# Fitting a minibinder to a Streptomyces DUF6299 protein

How does a small helical protein cover a greasy surface while accommodating the polar groups around it? That is the problem posed by this site on a DUF6299 domain-containing protein from Streptomyces. Its strands mix phenylalanine, methionine, valine and proline with serine and charged residues, and a helix and several loops add to the surface.

None of these binders has been made or assayed, so every structure and binding effect here is a computed prediction.

The target sequence: MRIKDALGAAATAAALTAATVALAPGAAGVPGNALTLDQTGAIDHDGTITLTGTYRCAVPRGSGTVFIGSNVVANGRSDGIGGSTATCDGRTHRWRNTARPHEVTYRPGPVRADAVLMQIRRDRGGIPLPRFLSVAGVRTITLVARP

The starting binder, 94 residues long: RYKVKRIAKGNKDLTPADLAEAKREFREEMAAIREAGETVTLNDIMAMLAIVFSDFKPDQARKGMRAVVDSLDLTDEQKAILKSAINAYIAALQ

Here is the predicted structure of the unmutated complex.
């Protein structure tokens, strides 16, 4: 019963179209929000991957926490590369996520990667709800070996 | 008032039956929205995942959410973005 009521409340007015599901905030994002993924990432000899980029966001104090997630994809499999907390003060900052992947053994060279800037805010029922603020869509980057 | 009910700290085990039920509920809700002529955004999908999996242990919820996403009729790019968001969301809860 509670799951059914929660699904009804969450899915208040939208339909899935055959050609597209609207990417909100899409490529442009909400005004004042931005996220980039650097064209070069790092990979250590033990397989640890570091992704970096920039972000900007502004949210009122107490409006929840904002996080940066990132992901690498190879051979149809994907690995999450860490997650980090964002400072949303309207200024541009750098982000860095580091993780050792478990699904695929990655090597230096091209890889598909993406990043998301996401706010988590509790609703009136106390459930922490995620919302995209910006998306750096899937693109090819280069992993460079660290000494 | 809701303290006893609302303090679901995500401590239930996610069984195969729970996952199958979640997939069925998502399919039915998506079909109903489509029949009503409405559009679902990626934000709507993330909110629904958060609600449906709120009672389960975080690591198991992450796997379950990713399995639901894989079962949806979405592009590979949309699935990748949702999986990135799921990973960030679950990490943020821990």
């Amino acid at each position: 019963m509670r799951i059914k009521d929660a699904l009804g409340a969450a899915a208040t007015a939208a339909a899935l179209t055959a050609a597209t599901v609207a990417l909100a905030p899409g490529a442009a994002g909400v005004p004042g929000n931005a996220l980039t993924l650097d064209q070069t990432g790092a990979i250590d000899h033990d397989g640890t991957i570091t992704l970096t980029g920039t972000y900007r966001c502004a949210v009122p104090r107490g409006s929840g926490t904002v996080f940066i997630g990132s992901n690498v994809v190879a051979n149809g499999r994907s690995d999450g590369i860490g997650g980090s907390t964002a400072t949303c003060d309207g200024r541009t900052h750098r982000w860095r996520n580091t993780a050792r992947p478990h699904e695929v053994t990655y090597r230096p060279g091209p890889v598909r990667a993406d990043a998301v800037l996401m706010q988590i805010r509790r609703d009136r029922g106390g459930i922490p709800l995620p919302r995209f603020l910006s998306v750096a869509g899937v693109r090819t980057i280069t992993l460079v070996a660290r000494p | 008032r809701y303290k006893v009910k609302r303090i679901a700290k995500g401590n239930k085990d996610l069984t195969p039956a729970d996952l199958a039920e979640a997939k069925r509920e998502f399919r039915e809700e998506m079909a109903a929205i489509r029949e009503a002529g409405e559009t679902v955004t990626l934000n709507d999908i993330m909110a629904m995942l958060a609600i449906v999996f709120s009672d389960f242990k975080p690591d198991q919820a992450r796997k379950g959410m990713r399995a639901v996403v894989d079962s949806l009729d979405l592009t590979d790019e949309q699935k990748a973005i949702l999986k990135s968001a799921i990973n960030a969301y679950i990490a943020a809860l821990q």

Each variant is compared with the parent sequence, meaning the best design up to that point. Target residues are always labelled as such, and all others belong to the binder.

## The loop before helix 2 and the face of helix 4

T41→S removes a methyl group from a loop residue that only grazes target A14 and A22. With this change, the binder is predicted to hold the target more firmly, and S41 joins the parent sequence. The binder shifts, leaving the serine lightly against target L16, T17 and T20, while A85 takes over from Y89 against target M118. The benefit may come from this repositioning, since the serine itself touches so little.

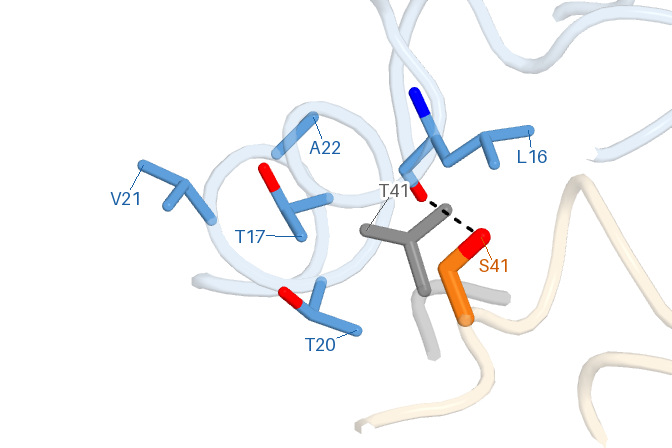
T41→S near target L16, T17 and T20, with the old side chain gray, the new one orange and target residues blue. In every panel, a dashed line is a polar contact in that particular model; the text goes by what most predictions agree on, which may be fewer bonds.

N87→E replaces a helix 4 asparagine that lies against target G80 and hydrogen-bonds to the backbone of target S70. Our model suggests that this enhances recognition of the target, so E87 is carried forward. Glutamate keeps the glycine contact but loses the hydrogen bond. Elsewhere, M46 moves from target F132 to target M118, and N43 bonds to the backbone of target P130. The longer side chain may let the helices settle more favorably.

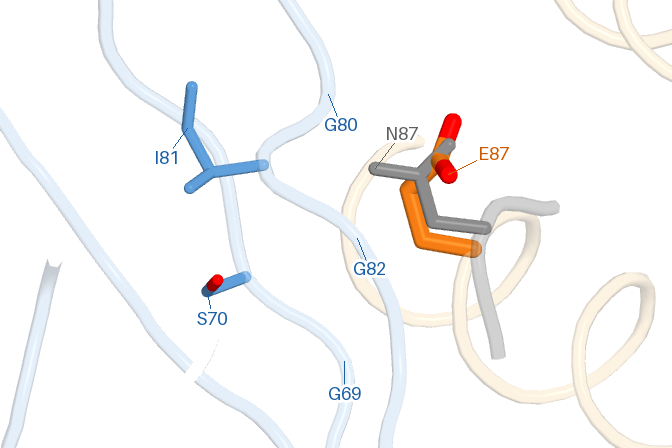
N87→E beside target S70, G80 and G82.

L74→I/E77→K alters a loop leucine touching target V21 and a helix 4 glutamate resting on target V138. As I read the prediction, the pair is a non-event for binding, and neither is kept. I74 has no stable contact, while K77 still meets target V138. Tolerance of a reversed charge hints that this contact relies on the side chain's carbon atoms.

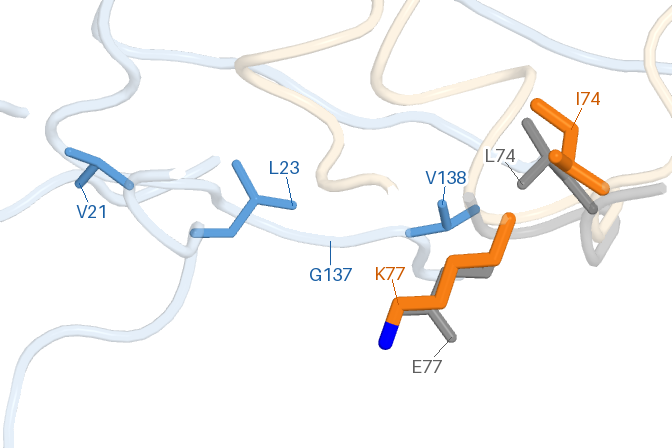
L74→I/E77→K with target V21, L23 and V138.

K83→H puts a ring in place of a helix 4 lysine that hydrogen-bonds to target S78. Predicted binding is preserved, and the parent sequence stays as it is. The binder shifts, but histidine makes the same bond, which suggests that either polar side chain can do this job.

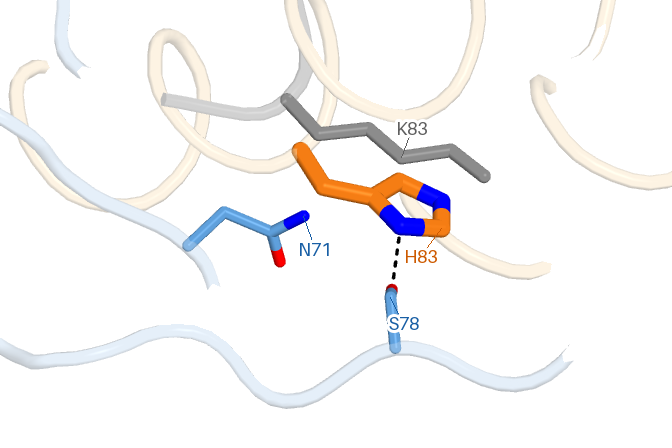
K83→H beside target N71 and S78.

## Helices 1 and 2 and the nearby loops

D44→T removes a charge from helix 2, where the aspartate just brushes target A14. The modelled binder holds the target just as firmly, and the change is set aside. Threonine finds no lasting partner, so there is probably little at stake at this position.

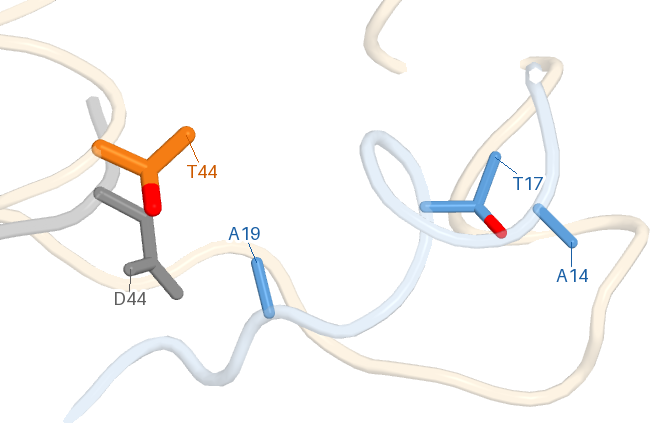
D44→T near target A14, T17 and A19.

F26→V/K83→H shrinks a helix 1 phenylalanine that has no stable target contact and again replaces the lysine bonded to target S78. Our model suggests that the pair enhances recognition, and both changes enter the parent sequence.

H83 keeps the bond, and V26 grazes target I3. The binder repositions: I51 meets target L7, V52 makes a backbone hydrogen bond to target R2, and M46 regains target F132. Because K83→H alone makes no clear difference, F26→V seems to be needed, whether by itself or together with histidine. A smaller side chain may let the binder sit better against the target's helix.

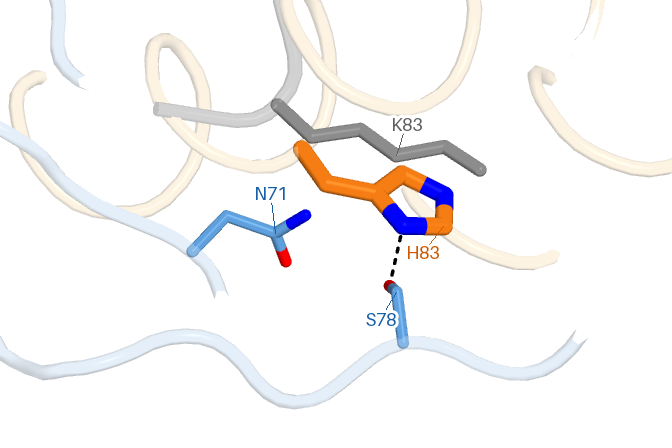
K83→H, one of the two changes, with target N71 and S78.

E25→K reverses a helix 1 charge that lies in glancing contact with target R2 and I3. To my eye, the computed result is neutral for binding, and E25 stays. Lysine has no persistent contact, and E29 and M48 lose their hold on target I3. This edge of the interface apparently tolerates some loosening.

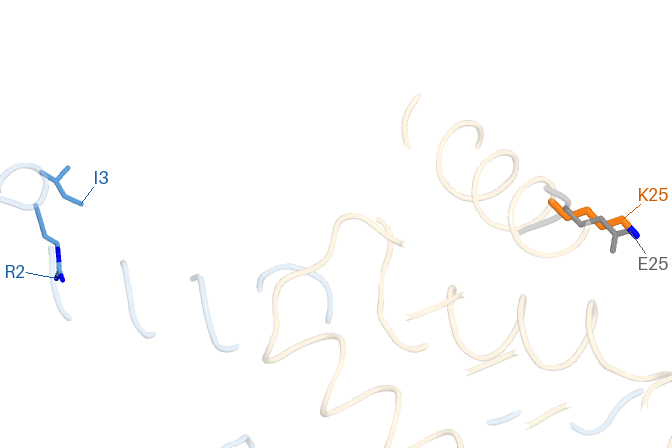
E25→K near target R2 and I3.

I7→E/D44→N changes a loop isoleucine that skims target R122 and an aspartate that now has no regular partner. Binding is predicted to be preserved, and the pair is not adopted. E7 forms a salt bridge with target R122, and N44 rests against target L16. The cost of pulling water away from the charges may cancel what the salt bridge offers.

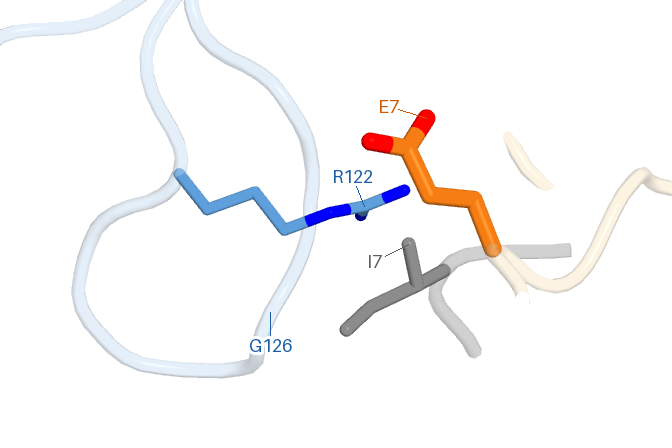
I7→E, one of the two changes, beside target R122 and G126.

D55→E lengthens an acidic loop residue in faint contact with target R2. With it, the binder is expected to grip just as firmly, so D55 remains. Glutamate makes no stable contact, suggesting that extra reach is not enough to engage the arginine.

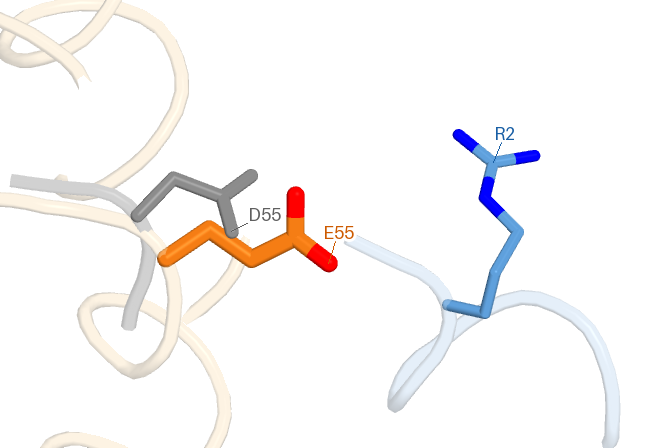
D55→E near target R2.

## Helix 4 at the target's glycine-rich strand

E87→D shortens the side chain lying against target G80 by one methylene group. Our model suggests that this hinders recognition, and the parent sequence keeps E87. Aspartate only brushes target N71 and G80, while nearby S84 loses its contact with target S70 and its bond to the backbone of target N71.

Glycine has no side chain to meet a partner halfway. With both asparagine and aspartate ranking below glutamate, reach probably matters here, and negative charge alone is insufficient.

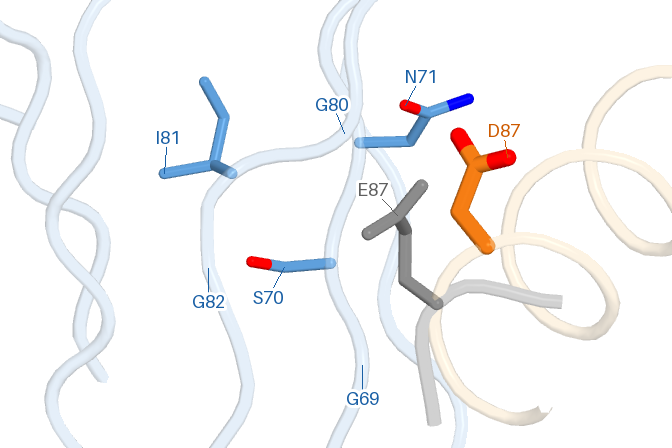
E87→D among target S70, N71 and G80.

## Around the target's helix and the interface rim

E29→D shortens a helix 1 residue that leans on target I3. I read this as a non-event for predicted binding, and it is not retained. Aspartate only skims target I3 and L7, and I51 loses target A6 and L7. The contacts do not explain why these losses cost so little.

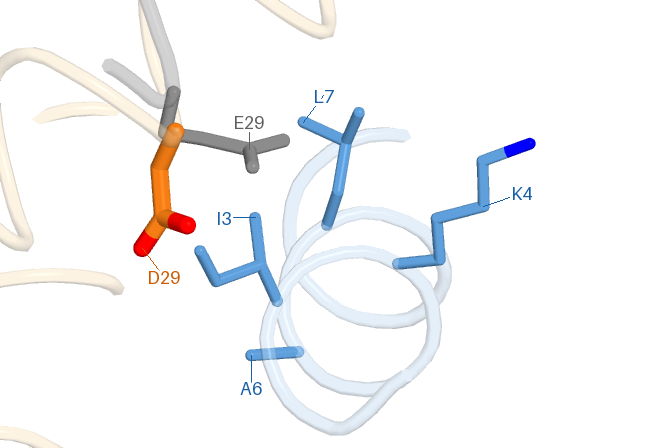
E29→D beside target I3, K4 and L7.

M48→I puts a branched side chain in helix 2 where methionine touches target I3. Computed binding is preserved, and M48 stays. Isoleucine makes no lasting target contact, which again suggests that individual contacts with this helix are dispensable.

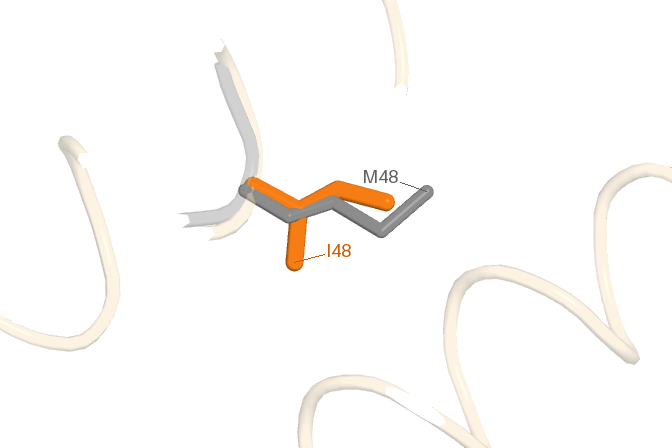
M48→I, with the old binder overlaid on the new pose and no target residue close enough to draw.

I7→T places a small polar residue where isoleucine grazes target R122. The binder is predicted to hold on just as firmly, and the parent sequence is unchanged. Threonine touches the arginine just as lightly, and V52 loses its backbone bond to target R2. Along with the earlier glutamate variant, this suggests a permissive position.

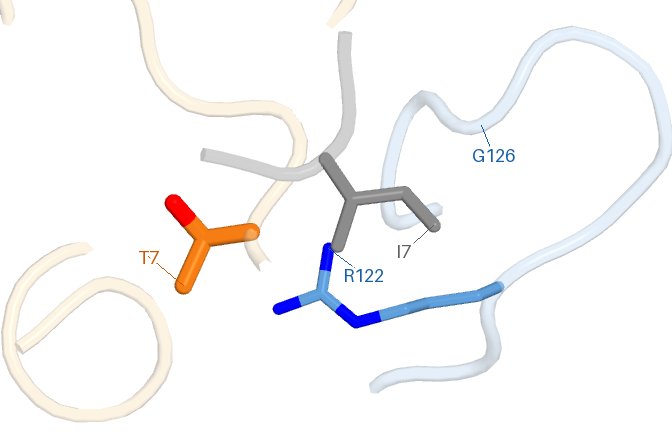
I7→T near target R122 and G126.

## Helices 2 and 4 along the hydrophobic strands

E77→S trims the glutamate that now lies against target P25 and V138. Our model suggests no clear effect on recognition, so serine is not taken up. It keeps only a faint contact with target V138, implying that the longer side chain's packing adds little.

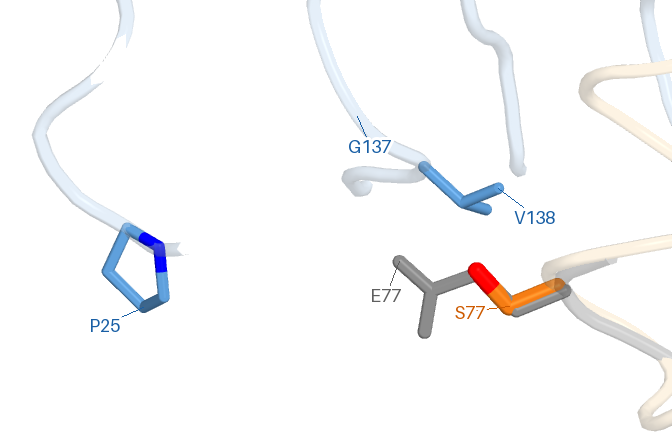
E77→S with target P25, G137 and V138.

A85→W introduces a large aromatic group in helix 4, where alanine nestles against target M118 and F132. The way I see it, this is a loss for predicted binding, and A85 stays. Tryptophan reaches target F132 and V135, but the binder shifts. L42 loses target L23 and F132, and M46 loses target M118. The ring probably crowds helix 2 out of its preferred position.

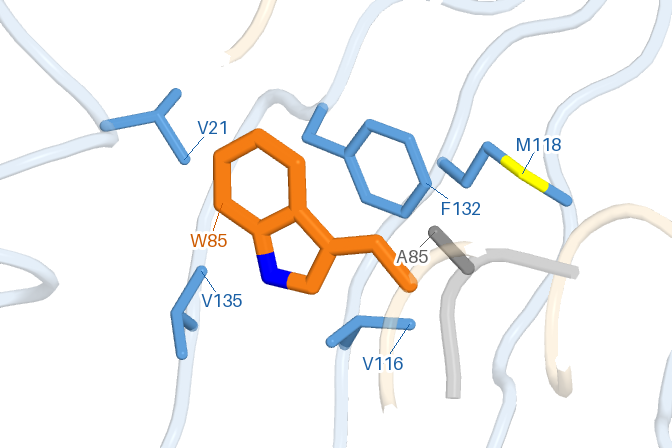
A85→W among target M118, F132 and V135.

E77→A cuts the side chain touching target P25 and V138 back to a methyl group. Modelled binding is preserved, and the parent sequence retains E77. Alanine just grazes target V138. Taken with lysine and serine, it suggests that neither charge nor length matters much here.

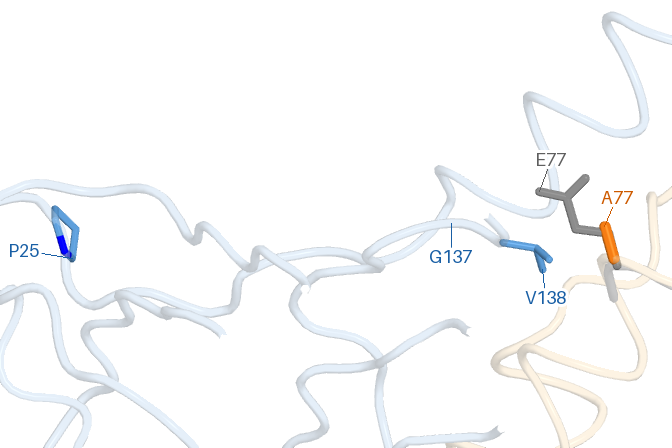
E77→A near target P25 and V138.

A47→L enlarges a helix 2 residue in light contact with target L7, L129 and P130. With leucine, the binder is expected to hold the target about as firmly, and the change is left out. L47 sits against target L129 and P130, but M46 loses target M118. The added packing may simply trade one contact for another.

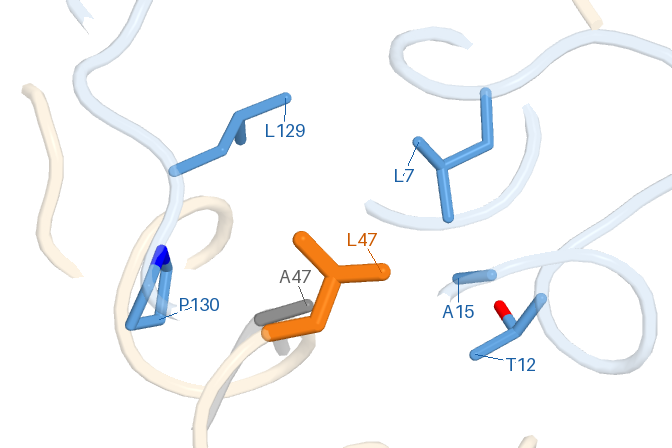
A47→L beside target L7, L129 and P130.

A85→Y puts a phenol ring on the alanine that meets target M118 and F132. Our model suggests that this hinders recognition, so alanine is retained. Tyrosine touches target V116, F132 and V135, but the binder moves, separating L42 from target F132 and M46 from target M118. Tryptophan causes the same losses, which points to a space too tight for a large ring.

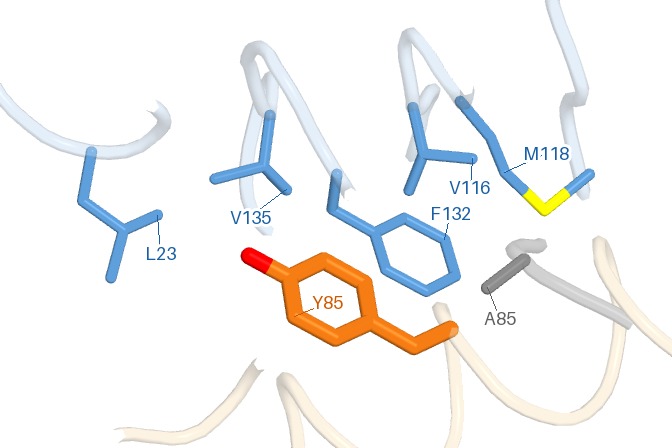
A85→Y among target V116, M118, F132 and V135.

## The whole interface

The best design carries F26→V/T41→S/K83→H/N87→E. Its predicted binding is far better than that of the start, and its interface is modelled with confidence.

Its sequence: RYKVKRIAKGNKDLTPADLAEAKREVREEMAAIREAGETVSLNDIMAMLAIVFSDFKPDQARKGMRAVVDSLDLTDEQKAILHSAIEAYIAALQ

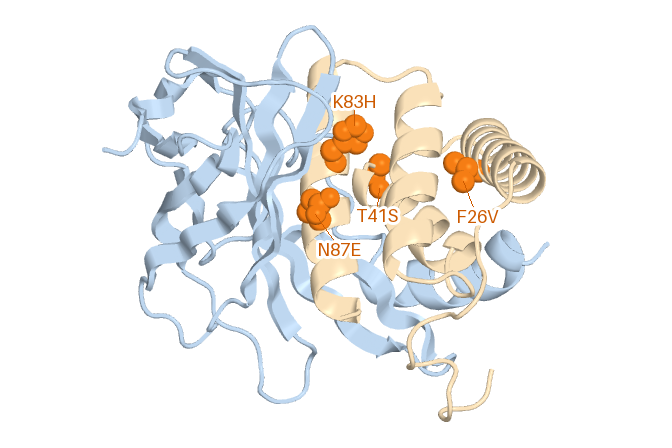
The final complex, with the target pale blue, the binder pale orange and side chains that differ from the start shown as orange spheres.

The predictions favor a binder that covers the target's hydrophobic strands with two helices. On helix 2, nonpolar L42, M46 and A50 together cover target M118, P130 and F132, while I51 meets the target's helix. On helix 4, I81, A85, A88, Y89 and A92 extend the cover from target V135 to target F67 and I120. N43, R66, H83 and S84 supply hydrogen bonds. Most of these positions are never varied, so their roles rest on the modelled structure alone.

Among the positions that are varied, the predictions favor a small residue at 85, glutamate's reach at 87 and serine at 41. They also favor valine at 26 alongside histidine at 83, where lysine can make the same hydrogen bond. Positions 7, 44 and 77 accept varied chemistry, and an added salt bridge at the rim brings no clear predicted gain in the variant that has it. The changes to avoid are shortening E87 to aspartate and placing a large aromatic ring at 85, where new contacts appear to come at the expense of helix 2.